How does an antibody grip a surface on which acids, bases and hydrophobic side chains lie close together? Burying a charge costs water that a polar partner must replace, while a nonpolar patch needs a side chain of matching shape. This site, spread over a helix, strands and loops, poses both problems. It belongs to inosine/xanthosine triphosphatase from Lacihabitans soyangensis, and the sequence shown may be a single domain.

Target: MMKRVIVASKNPVKVKATQIGFESMFDQQKFVFEGVEVGSGVSDQPMGDEETFNGAYNRAVKAREQFSNADFWVGIEGGNIAHNPTEMEAMAWIVVLNQTKMGKARTAGFFLPKKCLVLK

Starting antibody Fv: VH: EVKLVESGEGLVKPGGSLKLSCAASGFSFDDYEMSWVRQTPEKRLDWVAYIRRYTDSKYYADTVKGRFTISRDNARNTLYLQMSSLKSEDTAMYYCTRVVVEQGQEIFDVWGTGTTVTVSS VL: DIVMTQSQKFMSTSVGDRVSVTCKASQNINKYLAWYQQKSGQSPKVVIYSASTRFSGVPDRFTGSGSGTDFTLTISNVQSEDLAEYFCHQDYSDSTTFGGGTKLEIK

The predicted pose of the binder on its target:
Amino acid sequence: MMKRVIVASKNPVKVKATQIGFESMFDQQKFVFEGVEVGSGVSDQPMGDEETFNGAYNRAVKAREQFSNADFWVGIEGGNIAHNPTEMEAMAWIVVLNQTKMGKARTAGFFLPKKCLVLK
Amino acid sequence: EVKLVESGEGLVKPGGSLKLSCAASGFSFDDYEMSWVRQTPEKRLDWVAYIRRYTDSKYYADTVKGRFTISRDNARNTLYLQMSSLKSEDTAMYYCTRVVVEQGQEIFDVWGTGTTVTVSS
Amino acid sequence: DIVMTQSQKFMSTSVGDRVSVTCKASQNINKYLAWYQQKSGQSPKVVIYSASTRFSGVPDRFTGSGSGTDFTLTISNVQSEDLAEYFCHQDYSDSTTFGGGTKLEIK
Repeated sequence: MMKRVIVASKNPVKVKATQIGFESMFDQQKFVFEGVEVGSGVSDQPMGDEETFNGAYNRAVKAREQFSNADFWVGIEGGNIAHNPTEMEAMAWIVVLNQTKMGKARTAGFFLPKKCLVLK
Repeated sequence: EVKLVESGEGLVKPGGSLKLSCAASGFSFDDYEMSWVRQTPEKRLDWVAYIRRYTDSKYYADTVKGRFTISRDNARNTLYLQMSSLKSEDTAMYYCTRVVVEQGQEIFDVWGTGTTVTVSS
Repeated sequence: DIVMTQSQKFMSTSVGDRVSVTCKASQNINKYLAWYQQKSGQSPKVVIYSASTRFSGVPDRFTGSGSGTDFTLTISNVQSEDLAEYFCHQDYSDSTTFGGGTKLEIK
């Protein structure tokens, strides 16, 4: 049986990242990847590690609920972490669900210029 | 308009080699998985090979594994099929196909016009 | 490999009639079945996917049904342009396979 992966975003960058990650981990198996539109339940630019994780998790759960005929559901949410008034880190959480289990990973972050800190 | 045009038709002897090309136009070639499907003289359709977008991972039907190589050149919007150790059973019309995913299913949504490969003594 | 069987090689019908083309899978393929139409001298084109979903631009008279192992393509109010060969195709396994085809003839 060919395994089917729902990516909880239509964003090509997120679909591509999922393909790279799955094929790196499972190089002997072909997967079908499909991006779908779901909401995150968090702000457009989540602030803090927990809000960003919840966004990725919520996307994966909503995708599993709405597109249940698959093997894996992947949520990816980008967000920001304010370490102090002058340092803000951009990163992303990745959540992978199957029927019963969750895997999670956080990307390496990068620090934003101060000018970006005054935008919502 | 979305278009796929194959080339490289040939008559070869068993054990010979041939390279097929497929020129793509009218769409963002890099963003699609691509495949080769062949139709035998008896009109049977056989999937041959598949190449993933982005990662260029390659998958083959068991009957051609080790003998055929699919590849792509995204800068030239071209798909290739390098065939070697050809057998009479490889005689077919070879179609270049574009792959899309709908409701978790991969479908061949665009087909080229086909190019003929004949393997005969 | 999953064997896709179309037991009827040829079918004859008349304009306005209703015809059904059948396809059996050698194992449960869920809903991962497509139907391709090939007119003489042309490349195949997809008409149905996910067993019952019409591809864009396909007339309402084309209906797909079935799941598991038994699938049917039904053409109601058959038109002369429906003269073609019809192939089922499974995408359940990574070694995807086609049925042997059913040639629809209009008399």

Every structure here is a prediction, and every binding outcome is inferred from those structures without measurement. Numbering runs sequentially along each chain and follows no antibody scheme. Binder residues are marked VH or VL, and unmarked residues belong to the target. Each step makes replacements in the template, the best design so far, and is compared with it.

## Step 1: Three tyrosines

What does VH Y59→D / VL Y32→Q / VL Y92→M do to the starting design?

Result: The variant is a far poorer predicted binder. In the template, VH Y59 (CDR-H2) rests against K30, VL Y32 (CDR-L1) hydrogen-bonds to R4 and N69, and VL Y92 (CDR-L3) lies against M1. The variant cannot be placed reliably on the target, so the loss cannot be traced to any one ring. The template stays.

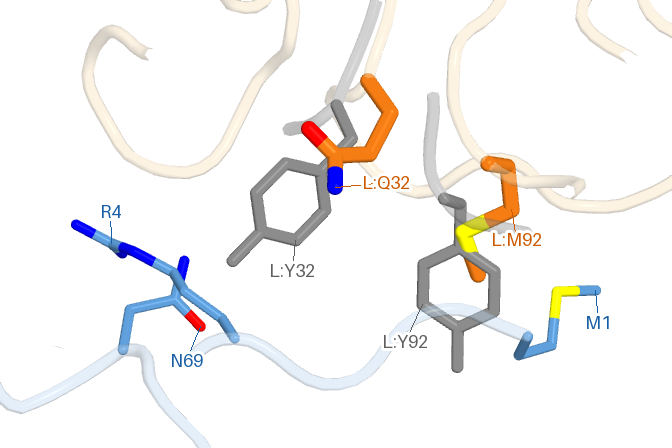
VL Y92→M and VL Y32→Q near M1, R4 and N69, with old side chains gray, new ones orange and target residues blue. The close-ups each come from a single predicted structure, whose polar contacts are dashed; the text counts only contacts that most of the models share.

## Step 2: Phenylalanine and leucine

How does VH Y59→F / VH G104→L fare?

Result: This pair is predicted to be strongly beneficial and gives the new template. In CDR-H3, VH G104 offered only backbone hydrogen bonds to R4 and E34. Leucine keeps them and nestles against R4, I6, E34 and A70, plausibly covering nonpolar surface that glycine left open. VH F59 adds Q29 to its contact with K30, so the credit cannot be assigned to either alone.

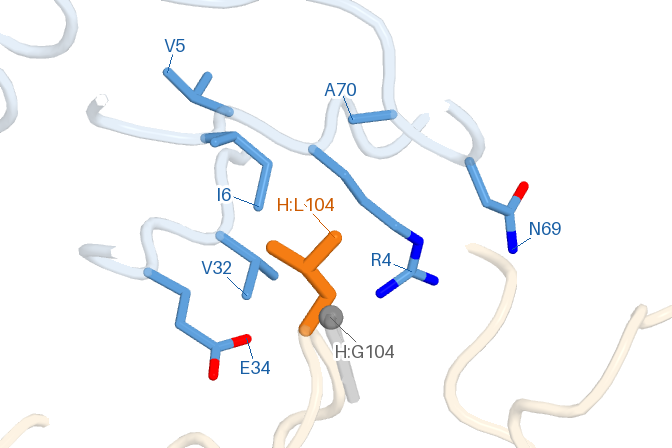
VH G104→L among R4, I6, E34 and A70.

## Step 3: Threonines in CDR-L3

What follows from VL Y92→T / VL D94→T?

Result: The variant is a better predicted binder, and both threonines are carried forward. VL Y92 bonded to R4 through its backbone; threonine also hydrogen-bonds to R4 and pairs its backbone with that of M2. VL T94 keeps the aspartate's contact with K30 but leaves M1 and M2. Small, uncharged residues may sit comfortably beside these methionines.

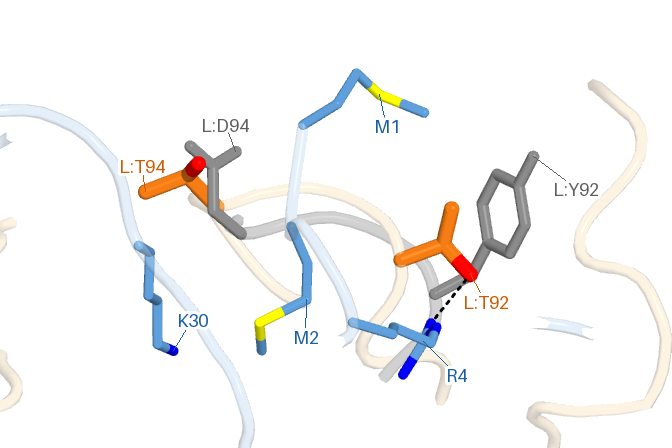
VL D94→T and VL Y92→T beside M1, M2, R4 and K30.

## Step 4: Changes in three loops

What is the effect of VH Y50→G / VH L104→M / VL N30→D?

Result: The set is predicted to be neutral, and the template is kept. Glycine gives up the contact of VH Y50 (CDR-H2) with K30. VH M104 retains the backbone bonds and most of leucine's neighbors, trading A70 for V5, which suggests that a flexible aliphatic chain also fits. VL position 30 only grazes N69 either way.

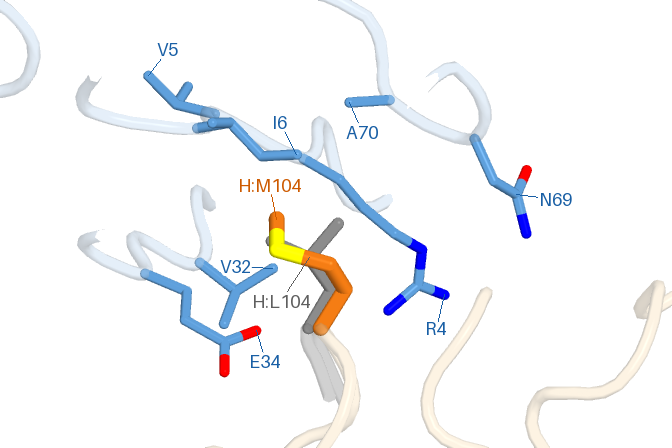
VH L104→M among R4, V5, I6, E34 and A70.

## Step 5: Two sites in CDR-H2

How does VH D56→G / VH F59→Y compare?

Result: It is a poorer predicted binder and is dropped. VH F59 lay along Q28, Q29 and K30, whereas this tyrosine reaches only K30. VH position 56 has no lasting target contact in either form, but glycine could loosen the loop, so the tyrosine need not be the cause.

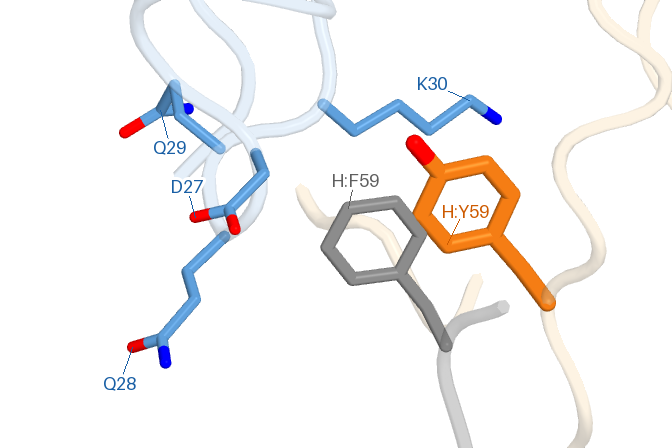
VH F59→Y beside Q28, Q29 and K30.

## Step 6: Lysine and phenylalanine

What happens with VH R53→K / VH L104→F?

Result: The combination is predicted to be strongly deleterious, leaving the template in place. VH R53 (CDR-H2) hydrogen-bonded to Q19, which lysine scarcely reaches. VH F104 keeps its backbone bonds, but its ring contacts V36 and F67 instead of R4 and A70. VL D91 also loses its salt bridge to R4. The ring may disturb the arrangement around that arginine, though the lost Q19 bond could matter too.

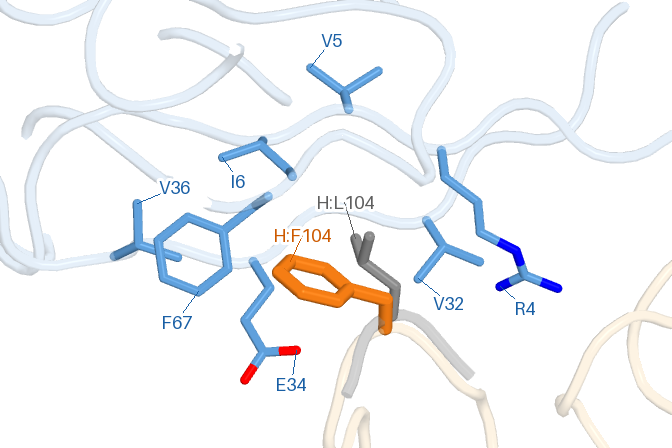
VH L104→F among R4, I6, E34, V36 and F67.

## Step 7: Two charges and a hydroxyl

Where does VH R52→S / VH F59→Y / VH E106→Q lead?

Result: These replacements are predicted to be beneficial, and all enter the template. VH R52 (CDR-H2) formed a salt bridge with E23 and bonded to the backbone of D27 and Q29; serine instead hydrogen-bonds to Q19 and E23. VH Y59 now bonds to the backbone of Q29 and K30, as it did not in step 5, perhaps because the arginine has made room. VH Q106 (CDR-H3) turns a salt bridge with K30 into a hydrogen bond and stays against V32. Uncharged partners may be cheaper to bury here, but no replacement is isolated.

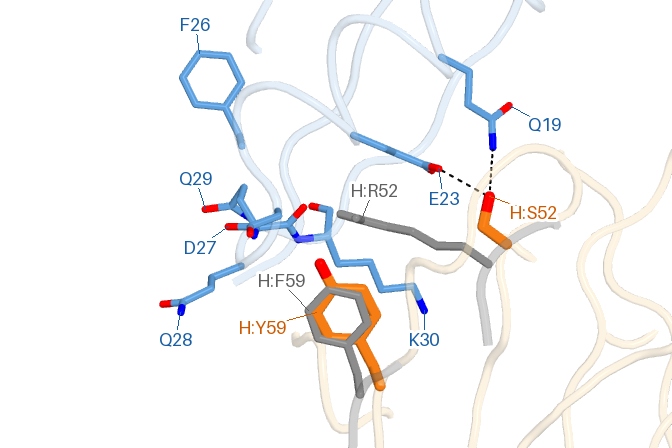
VH F59→Y and VH R52→S near Q19, E23, D27, Q29 and K30.

## Step 8: Smaller side chains

What comes of VH S52→A / VH Y59→L / VL T94→S?

Result: A far poorer predicted binder emerges and is set aside. Alanine lacks the hydroxyl that served Q19 and E23. Leucine still meets K30 but loses tyrosine's bonds to the target backbone. VL S94 merely brushes K30, where threonine sat against it. Each loss could contribute.

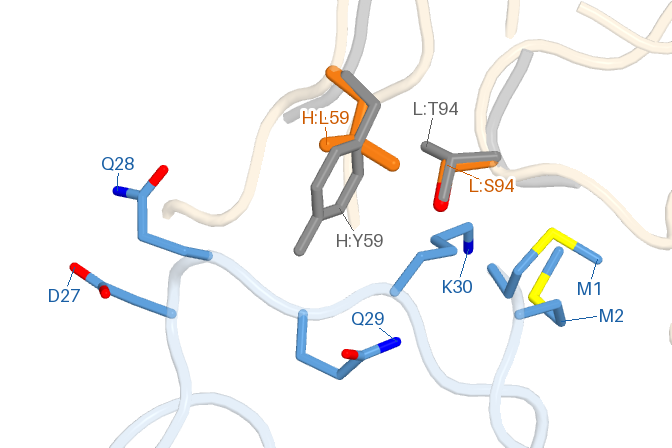
VH Y59→L and VL T94→S near M1, M2, Q29 and K30.

## Step 9: Methionine, serine and isoleucine

How is binding affected by VH Y50→M / VL D91→S / VL T94→I?

Result: The change is predicted to be deleterious, so the template stands. VL S91 (CDR-L3) keeps a backbone bond to R4 but loses aspartate's salt bridge and its contact with M2. VH M50 hardly reaches K30, while VL I94 meets it as threonine did. Since step 4 tolerated losing VH Y50, the salt bridge is a likelier cause, although VH Y59 also loses its hydrogen bonds.

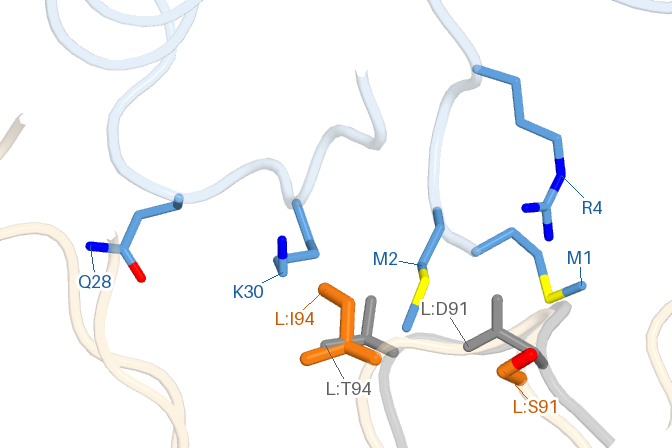
VL D91→S and VL T94→I beside M2, R4 and K30.

## Step 10: An amide and an amine

Does VH E33→N / VH S57→K alter the prediction?

Result: The variant is a comparable predicted binder and is not adopted. VH N33 (CDR-H1) preserves glutamate's hydrogen bond to Q19. VH S57 (CDR-H2) only skimmed E23, whereas lysine bonds to its backbone and forms a salt bridge with D27. Bonds from VH S52 to Q19 and VH Y59 to K30 disappear, possibly offsetting that gain.

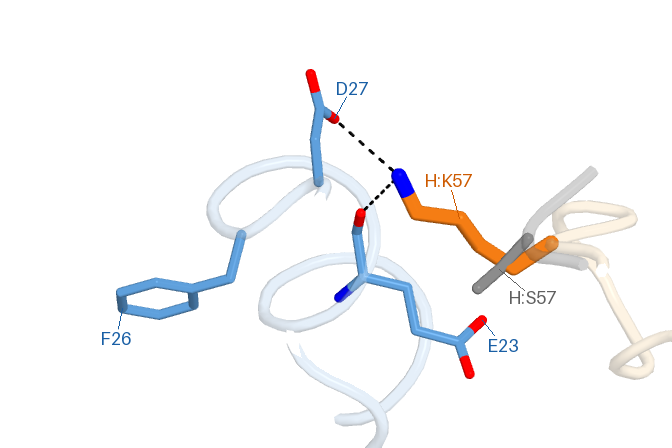
VH S57→K beside E23 and D27.

## Step 11: The two CDR3 loops

What about VH V99→I / VH Q106→E / VL T92→Y?

Result: Together they are predicted to be neutral, and the template is unchanged. VH E106 restores the salt bridge to K30 and stays against V32, so either an acid or an amide seems to serve. VL Y92 exchanges the backbone pairing with M2 for contact with M1 and a backbone bond to R4. VH position 99 makes no persistent target contact.

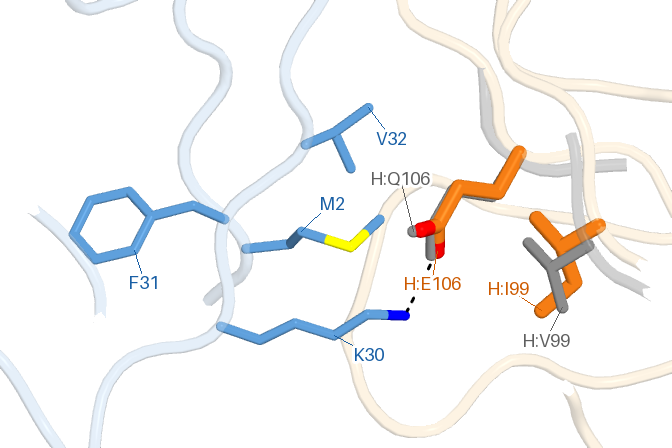
VH Q106→E and VH V99→I, with M2, K30 and V32.

## Step 12: Two phenylalanines

How does the template respond to VH R53→F / VH L104→F?

Result: The pair is predicted to be strongly deleterious and is discarded. No dependable complex is obtained, so new contacts cannot be read. Phenylalanine cannot reproduce the hydrogen bond from VH R53 to Q19, and may fit poorly in leucine's place by R4, I6 and A70. As in step 6, both positions change together, and their effects remain entangled.

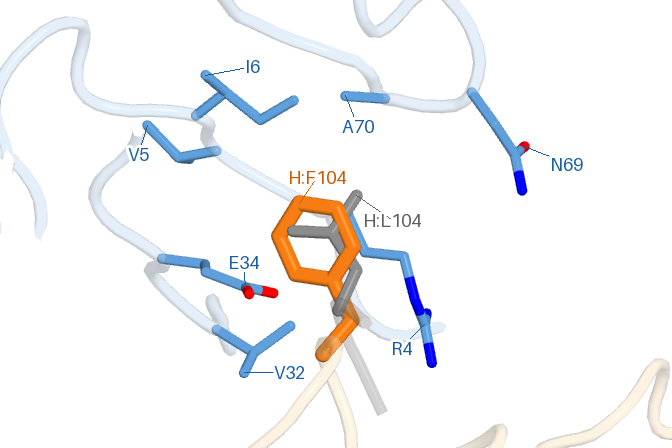
VH L104→F among R4, I6, E34 and A70.

## Step 13: Nonpolar residues in VL

What does VL K31→L / VL T92→M bring?

Result: The variant is neither a better nor a poorer predicted binder, and the template remains. VL K31 (CDR-L1) had only a glancing contact with N69, which leucine drops. VL M92 keeps the backbone pairing with M2, adds a backbone bond to R4 and leans on M1. Reliance on backbone bonds may explain why this position accepts varied side chains.

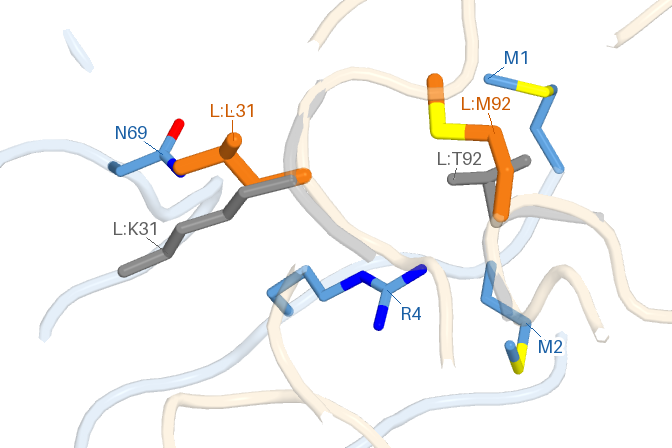
VL T92→M and VL K31→L near M1, M2, R4 and N69.

## Step 14: Long, flexible chains

What is the outcome of VH T55→M / VH L104→K?

Result: This is a much poorer predicted binder and goes no further. VH T55 (CDR-H2) lay against I20 and hydrogen-bonded to E23, a bond methionine's side chain cannot supply. Lysine would bring a positive charge beside R4 and nonpolar I6. Both explanations are inferences, since the variant's position on the target is uncertain.

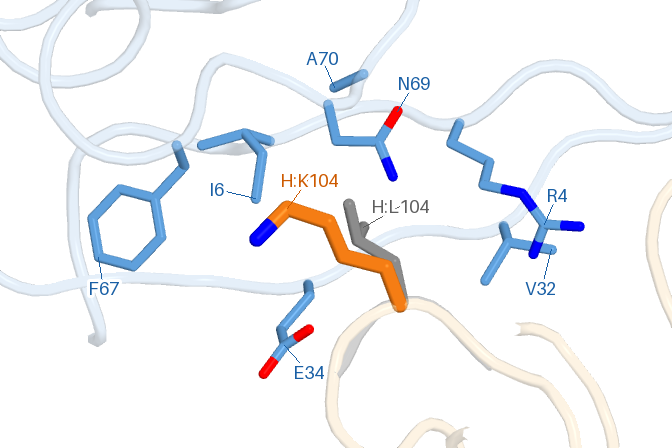
VH L104→K near R4, I6, E34 and A70, with the variant laid onto the template's pose.

## Step 15: Alanine, proline and aspartate

How does VH Y54→A / VH L104→P / VL Y32→D turn out?

Result: The trio is predicted to be severely deleterious and is not kept. Again, no trustworthy pose is found. Alanine removes the CDR-H2 ring that covered K16, Q19 and I20. Proline lacks a backbone NH and may disrupt the bonding to R4 and E34. Aspartate removes the ring that lay against R4 and bonded to N69. Any of these might suffice.

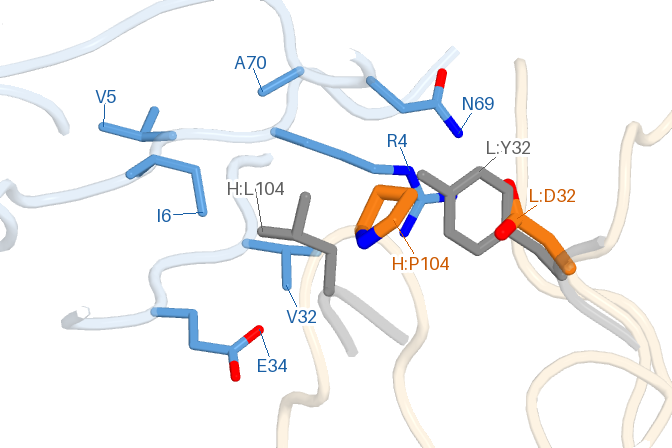
VH L104→P and VL Y32→D near R4, I6, E34 and N69, with the variant laid onto the template's pose.

## Step 16: Histidine and aspartate

What results from VH T55→H / VL Y32→D?

Result: The variant is a far poorer predicted binder, with no reliable placement, and the template holds. Histidine may be too bulky for threonine's spot between I20 and E23. Aspartate complements R4 in charge, but probably cannot both cover it and reach N69 as tyrosine does.

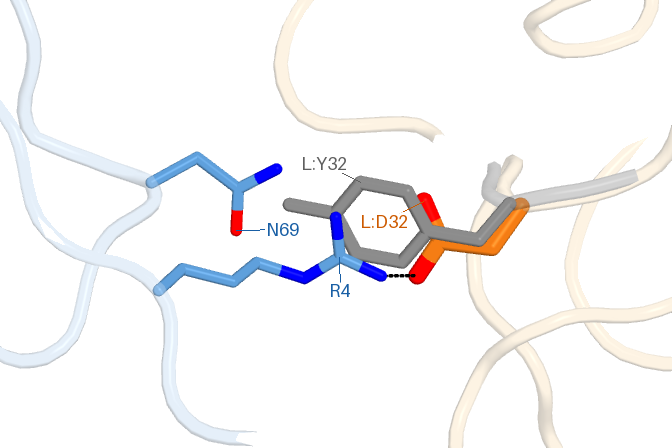
VL Y32→D beside R4 and N69.

## What the target wants

The best design comes from step 7 and is a far better predicted binder than the start, with a confidently modelled interface. It carries VH R52→S / VH G104→L / VH E106→Q / VL Y92→T / VL D94→T, with VH position 59 back at tyrosine.

Final design: VH: EVKLVESGEGLVKPGGSLKLSCAASGFSFDDYEMSWVRQTPEKRLDWVAYISRYTDSKYYADTVKGRFTISRDNARNTLYLQMSSLKSEDTAMYYCTRVVVEQLQQIFDVWGTGTTVTVSS VL: DIVMTQSQKFMSTSVGDRVSVTCKASQNINKYLAWYQQKSGQSPKVVIYSASTRFSGVPDRFTGSGSGTDFTLTISNVQSEDLAEYFCHQDTSTSTTFGGGTKLEIK

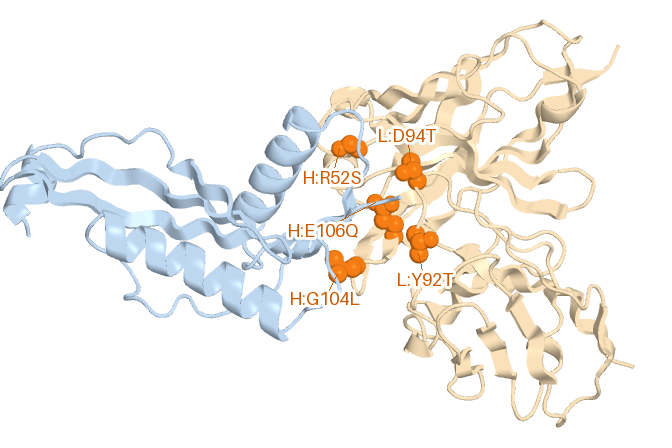
The whole final complex, with the target pale blue, the binder pale orange and side chains that differ from the start as orange spheres.

Because replacements came in groups, these preferences are inferences. Around R4, the predictions favor an aliphatic residue at VH 104, leucine or methionine, that covers I6 while its backbone bonds to R4 and E34. They also favor an acid at VL 91 for the salt bridge and tyrosine at VL 32 to span R4 and N69.

Along the helix, they favor small hydroxyl residues at VH 52 and VH 55 for E23, arginine at VH 53 for Q19, and an aromatic ring at VH 54 over K16 and I20. Near K30, they favor an aromatic residue at VH 59, glutamine or glutamate at VH 106, and threonine at VL 94. VH 57 and VL 92 appear more permissive.

The predictions argue against designs that put phenylalanine, lysine or proline at VH 104, enlarge VH T55, replace VH R53 or VL Y32, or strip hydrogen-bonding groups from CDR-H2. An added salt bridge does not by itself promise a better predicted binder.